# Substitutions in a minibinder against a bacterial HTH LytTR-type domain

The target was a bacterial HTH LytTR-type domain-containing protein, possibly just one domain of it.

Target sequence: MKVTIELESVKEPYAEIHAKEITEEITKAVSLLEGEYRESILAVERDEKYIILKPEEIYMVRVEKEKVVVYTTRDFYYARSRLYEMEQRLGKDFLRISKTTIVNLNQLDSVEPSFSGTMYLKLKNGCKDYISRKYLPQFKKYLGL

Starting minibinder, 79 residues: GEEEKRRLVAKFERLAAEMRRAFDNNELDIDSLYYYAAGMTLTALEIEDPRVMDYLTIRADDLLDYYEERVEAREAAAQ

Here is the predicted structure of the unmutated complex.
Amino acid sequence: MKVTIELESVKEPYAEIHAKEITEEITKAVSLLEGEYRESILAVERDEKYIILKPEEIYMVRVEKEKVVVYTTRDFYYARSRLYEMEQRLGKDFLRISKTTIVNLNQLDSVEPSFSGTMYLKLKNGCKDYISRKYLPQFKKYLGL
Amino acid sequence: GEEEKRRLVAKFERLAAEMRRAFDNNELDIDSLYYYAAGMTLTALEIEDPRVMDYLTIRADDLLDYYEERVEAREAAAQ
Repeated sequence: MKVTIELESVKEPYAEIHAKEITEEITKAVSLLEGEYRESILAVERDEKYIILKPEEIYMVRVEKEKVVVYTTRDFYYARSRLYEMEQRLGKDFLRISKTTIVNLNQLDSVEPSFSGTMYLKLKNGCKDYISRKYLPQFKKYLGL
Repeated sequence: GEEEKRRLVAKFERLAAEMRRAFDNNELDIDSLYYYAAGMTLTALEIEDPRVMDYLTIRADDLLDYYEERVEAREAAAQ
């Protein structure tokens, strides 16, 4: 891809991409230009090893027994980051559902109302948690409820 | 069964009592509060009785809100 940069008197920078087709490289460039680019990998720990995960592998991030636990399809790992740092790194497909839990919305299996009028969720890997009352309005908005 | 449910309820109540004791002793900070609340919620989620599970998850959420406000107020008053 040829790239040129021209300096001109504009209020905000802008870019145009001319191509016959949209490639993966073009998609990445557009994402960078439209917002803050984040590398979509996380280093987590299990059995004294660091494992690299991509966000699409992650189902749930939850505080458990003074550790931040990251759940995948079949396994779990420990993060050294605090929950709010994980929230910032995981991106738009993840939603905080309580002060203790973040879930991957792409992995949502079911949502059920509770007797008290809040909700429980289950993810496709079998993880489950409670949506706290403070986070319920945001959660409902995401689901179009 | 009933024995496992009683065990889980007792575990929940121990965590709540430990959290209250830490608050009363001025040892509860925000990180510790979240660890207690998570433990209580996870304990409740193991209970197969849906009405007891629902009650205890709400209780954990209420306790979290209650102590968060008071920890923050105590810190503000100490300035």

Nothing was measured at the bench; all structures and effects on binding were computational predictions.

## Helix 2 opposite target Arg82 and Lys99

The first mutant, D31H, underperformed the starting design by a wide margin in silico. Binder Asp31, on helix 2, had formed a salt bridge with target Arg82, and with histidine there the complex could not be modelled reliably. Histidine is mostly neutral, so the lost charge pairing was a likely cause.

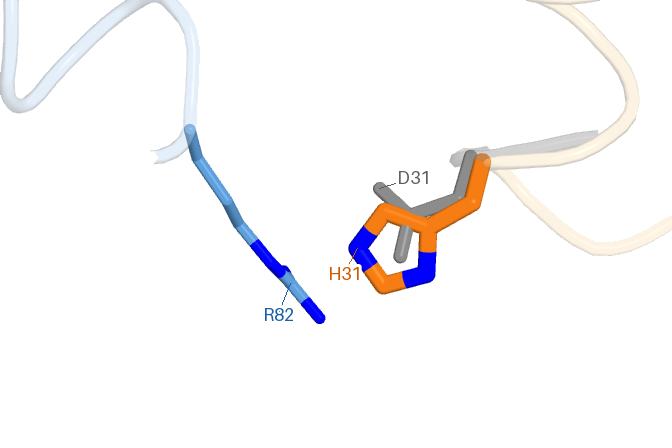
D31H overlaid on the earlier pose near target Arg82, with the old side chain in gray, the new one in orange and the target's residues in blue. The close-ups each come from a single predicted structure, whose polar contacts are dashed; the text goes by what most predictions agree on, which may be fewer bonds.

Y34L was predicted to diminish binding sharply relative to the start. Binder Tyr34 had rested against target Lys99, whereas the leucine mutant had no dependable placement. An aromatic ring offers a broad face to a lysine's hydrocarbon stem, which the shorter, branched leucine probably could not reproduce.

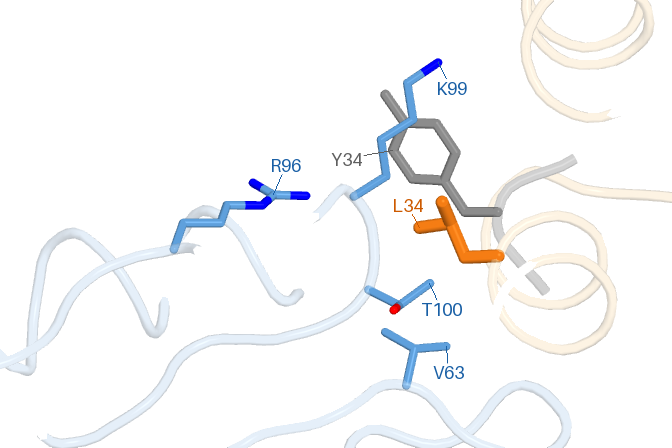
Y34L with target Val63, Arg96, Lys99 and Thr100.

## Helices 2 and 3 across the target's strands and loops

T41A+M53R strongly outperformed the starting design in silico. On binder helix 3, Met53 had leaned on target Tyr120. Arg53 kept that contact and added a salt bridge to target Glu112, as suits a long side chain with a charged tip. On helix 2, Thr41 had only grazed target Asp129, and Ala41 only grazed Tyr130.

Elsewhere, binder Tyr34 gained contact with target Val63 and a hydrogen bond to the Lys99 backbone, while the losses included hydrogen bonds to target Lys128 and Ser114. The new salt bridge was an appealing explanation, but neither substitution was tested alone. Both were carried forward in the best design so far.

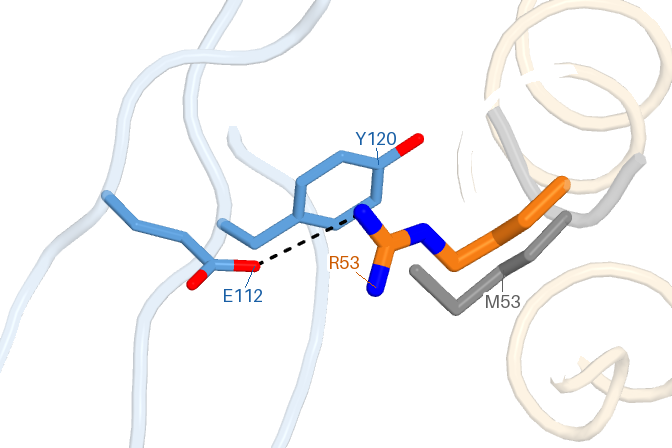
M53R with target Glu112 and Tyr120.

Adding T57L+D62Q to that design caused a large drop in predicted binding. Binder Thr57 had hydrogen-bonded to target Tyr120 and touched Tyr130, and binder Asp62 had paired with target Arg133. Leucine removed the hydroxyl and glutamine the charge, and no convincing complex emerged. Either change to helix 3 could have been responsible.

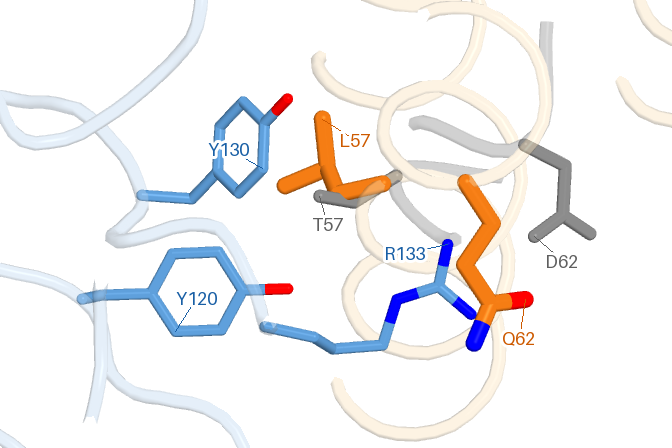
T57L+D62Q superimposed on the earlier pose, with target Tyr120, Tyr130 and Arg133.

Y34F+Y35R fell far below the best design so far in silico. Binder Tyr34 had sat against target Val63, Lys99 and Thr100 and hydrogen-bonded to the Lys99 backbone. Phe34, lacking the hydroxyl, kept only Thr100. Next door, Tyr35 had covered target Val63 and Glu66, while Arg35 lay against Lys65 and Glu66.

Both positions thus let go of the hydrophobic Val63, and helix 3 lost some contact with target Ser114 and Phe115. The tyrosines seemed the better fit for this patch, although their contributions could not be separated.

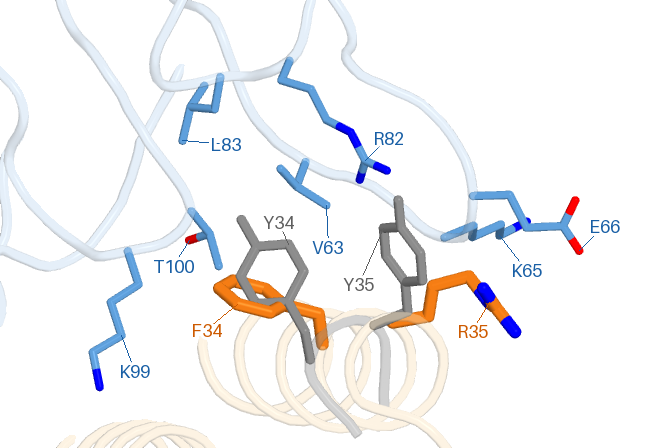
Y34F+Y35R among target residues including Val63, Lys65, Glu66, Lys99 and Thr100.

With D61A, predicted binding diminished greatly. In the best design so far, binder Asp61 on helix 3 nestled among target Tyr130, Ser132 and Arg133, hydrogen-bonding to the tyrosine and forming a salt bridge with the arginine. Alanine could make neither bond, and the binder's placement became uncertain. As a single substitution, it pointed to this carboxylate as an anchor.

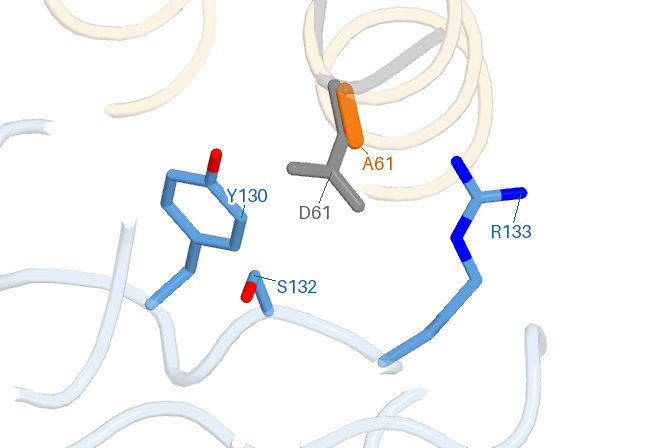
D61A placed on the earlier pose, with target Tyr130, Ser132 and Arg133.

The mutant M40L+T57A underperformed heavily in silico. Binder Met40, on helix 2, had no consistent target contact, whereas trimming Thr57 removed the groups that met target Tyr120 and Tyr130. No reliable bound arrangement was found. That fitted a need for threonine's hydroxyl, which leucine had also lacked, but an effect of M40L on the binder's own packing could not be excluded.

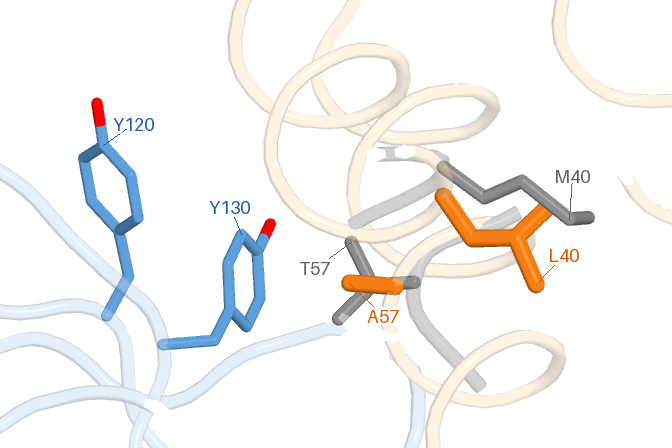
M40L+T57A with target Tyr120 and Tyr130.

E46V, on helix 2, was predicted to weaken binding severely. Binder Glu46 had merely brushed target Lys128, yet the valine mutant could not be positioned with confidence. So slight a contact did not explain the result. Losing a negative charge near the lysine, or valine's poor fit to helices, may have contributed.

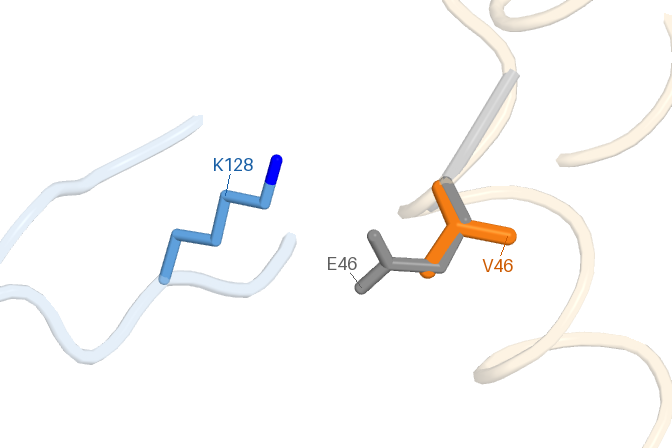
E46V overlaid on the earlier pose beside target Lys128.

A large computed loss of binding followed D54E. Binder Asp54, on helix 3, had fitted against target Ser114, Phe115 and Tyr120, with hydrogen bonds to the Phe115 backbone and to Tyr120. Glutamate kept the charge but gave no trustworthy complex. Hydrogen bonds are sensitive to distance and angle, so the extra methylene probably pushed the carboxylate out of register.

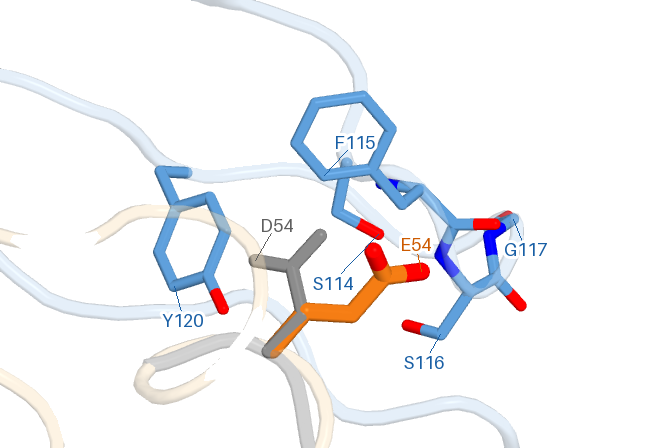
D54E set on the earlier pose, with target Ser114, Phe115, Ser116, Gly117 and Tyr120.

## Helix 2 along target Arg62 to Glu66

L42Y underperformed the best design so far in silico. Like Leu42, binder Tyr42 lay against target Arg62 and Glu64, so the ring found no new partner. Meanwhile, binder Tyr34 lost its packing against target Lys99, and binder Pro50 and Arg51 came away from target Phe115. The added bulk may have disturbed how the helices sat.

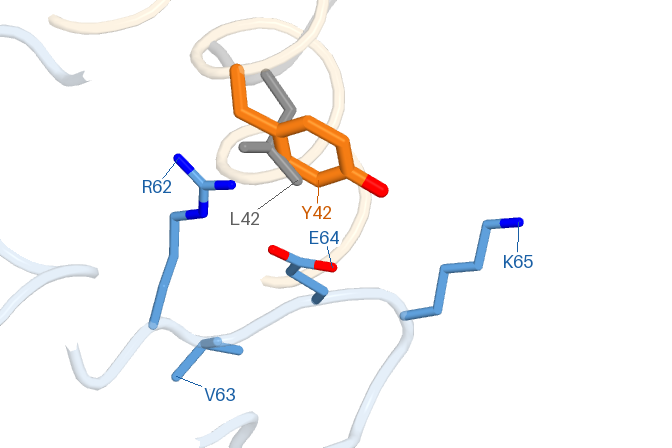
L42Y with target Arg62, Val63, Glu64 and Lys65.

For Y35W, the prediction was much weaker binding. Binder Tyr35 had lain across target Val63 and Glu66, and the tryptophan mutant had no well-defined position on the target. Being aromatic was apparently not enough: the site may have depended on tyrosine's particular size and shape, which neither tryptophan nor the earlier arginine shared.

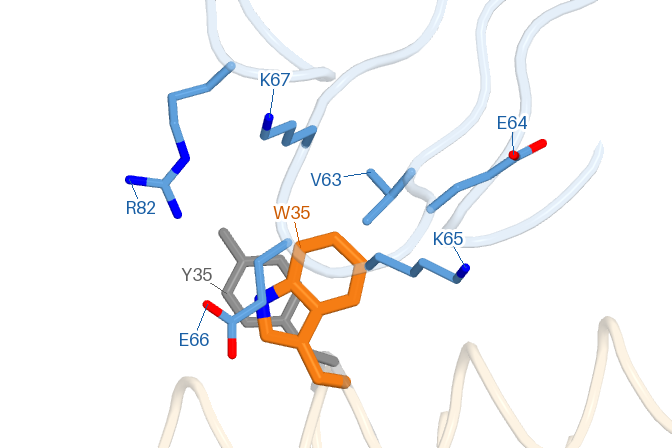
Y35W superimposed on the earlier pose, with target Val63 through Lys67 and Arg82.

## Helix 3 from target Phe115 to Arg133

P50V+E72Y underperformed badly in silico. Binder Val50 touched target Phe115 as proline had, and position 72 made no lasting target contact with either side chain. Farther away, binder Tyr34 lost target Val63, Thr100 and its hydrogen bond to the Lys99 backbone. New contacts with target Lys65, Tyr130 and the Arg133 backbone apparently did not compensate. Loosening Tyr34 was a plausible cause, but could not be traced to either substitution.

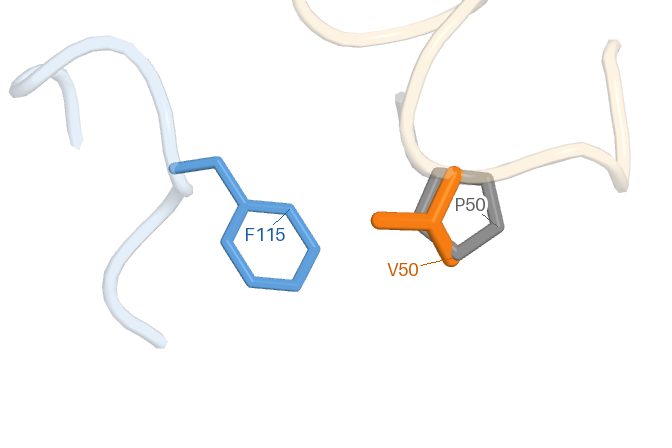
P50V beside target Phe115.

Y55Q was predicted to boost binding, and it joined T41A+M53R in the best design so far. Neither Tyr55 nor Gln55 of the binder steadily touched the target, and the only contact change was the loss of binder Pro50 against target Phe115. The contacts did not account for the gain. Glutamine, polar and comfortable in helices, might simply have suited the binder itself.

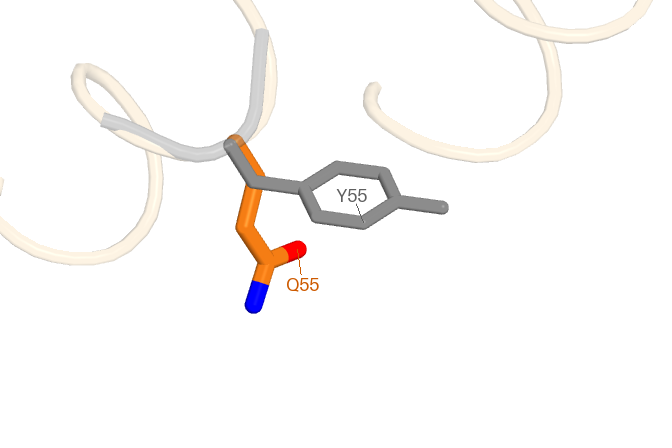
Y55Q, with no target residue near enough to be drawn.

Against this updated design, D62E underperformed in silico. Binder Asp62 had made a salt bridge with target Arg133, which Glu62 hardly contacted. Binder Ile58 and Asp61 also lost packing against that arginine, as did Tyr34 against target Lys99, although Pro50 regained target Phe115. As at position 54, length seemed to matter even when charge was preserved.

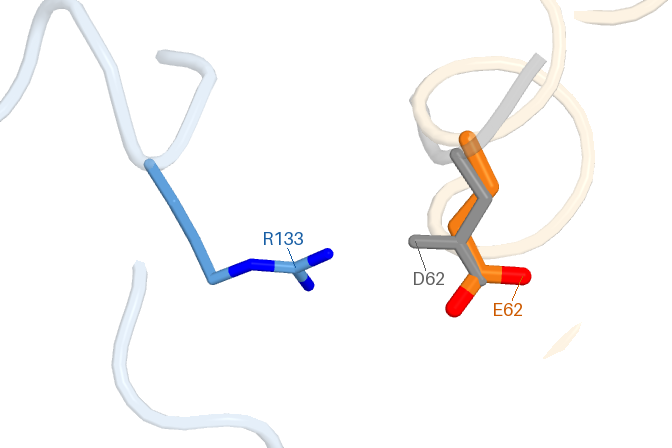
D62E beside target Arg133.

## The strands around target Arg62 and Tyr130

L42Y, now made on the design containing Gln55, again diminished predicted binding. Binder Tyr42 kept leucine's partners, target Arg62 and Glu64, and this time nothing was lost elsewhere. The preference for leucine therefore held in both backgrounds, but the contacts lost earlier could not be its general explanation.

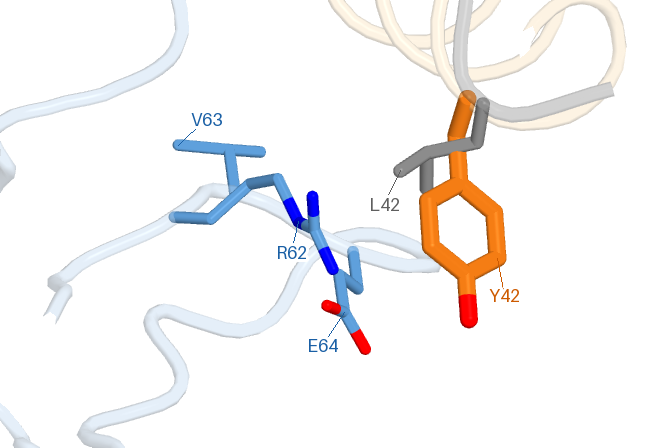
L42Y with target Arg62, Val63 and Glu64.

A41W+D61L greatly underperformed the best design so far in silico. Where binder Ala41 had skimmed target Tyr130, Trp41 pressed against Tyr120, Lys128, Asp129 and Tyr130. Binder Leu61 touched target Thr118, Tyr130 and Arg133, but without aspartate's hydrogen bonds or salt bridge.

The binder shifted, and its Tyr34 left target Val63 and Lys99 for a hydrogen bond to Arg62, while Asp31 and Tyr35 met target Lys65. Tryptophan may have acted as a wedge, though D61A suggested that losing the aspartate could have been enough. The added hydrophobic contact did not make up for what was displaced.

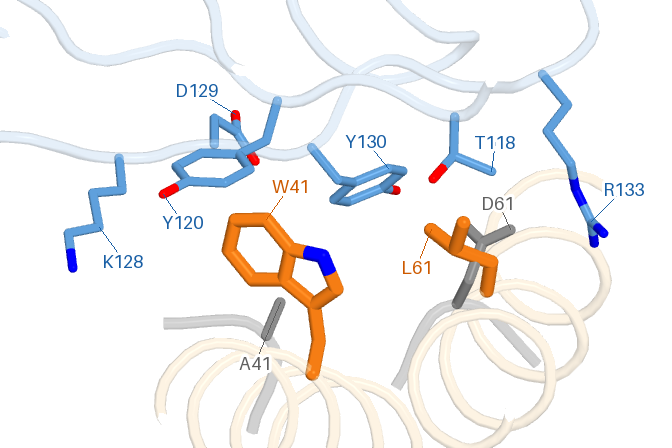
A41W+D61L with the old binder overlaid on the new pose, among target Thr118, Tyr120, Lys128, Asp129, Tyr130 and Arg133.

## The interface as a whole

The best design overall carried T41A+M53R+Y55Q. It far outperformed the start in silico, and its interface was predicted with confidence.

Final sequence: GEEEKRRLVAKFERLAAEMRRAFDNNELDIDSLYYYAAGMALTALEIEDPRVRDQLTIRADDLLDYYEERVEAREAAAQ

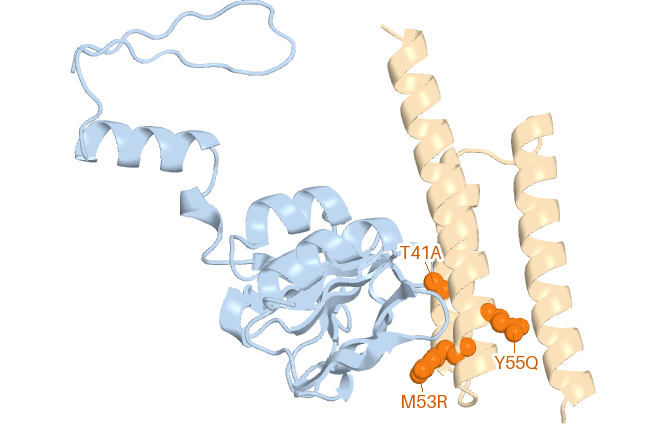
The final complex, with the target in pale blue, the binder in pale orange and the side chains that differ from the start as orange spheres.

On binder helix 3, the predictions favored precisely sized polar side chains: Asp54 for the target's Phe115 backbone and Tyr120, Asp61 for Tyr130 and Arg133, and Asp62 for Arg133. Binder Asp65 and Glu68 extended this acidic face toward target Lys99, Arg133 and Lys134, but were never varied. Binder Arg53 reaching target Glu112, Thr57 bonding to Tyr120 and a small residue at 41 were supported only by paired substitutions. Away from the interface, glutamine was preferred to tyrosine at 55.

On helix 2, the predictions favored Tyr34 against target Val63, Lys99 and Thr100, Tyr35 over Val63 and Glu66, and Leu42 beside Arg62 and Glu64. They also favored keeping binder Asp31 and Glu46, although neither was a steady contact in the final complex. The changes to avoid, on this computed evidence, were neutralizing or lengthening the interface aspartates, replacing Tyr34 or Tyr35, and adding aromatic bulk where helix 2 met the target's strands.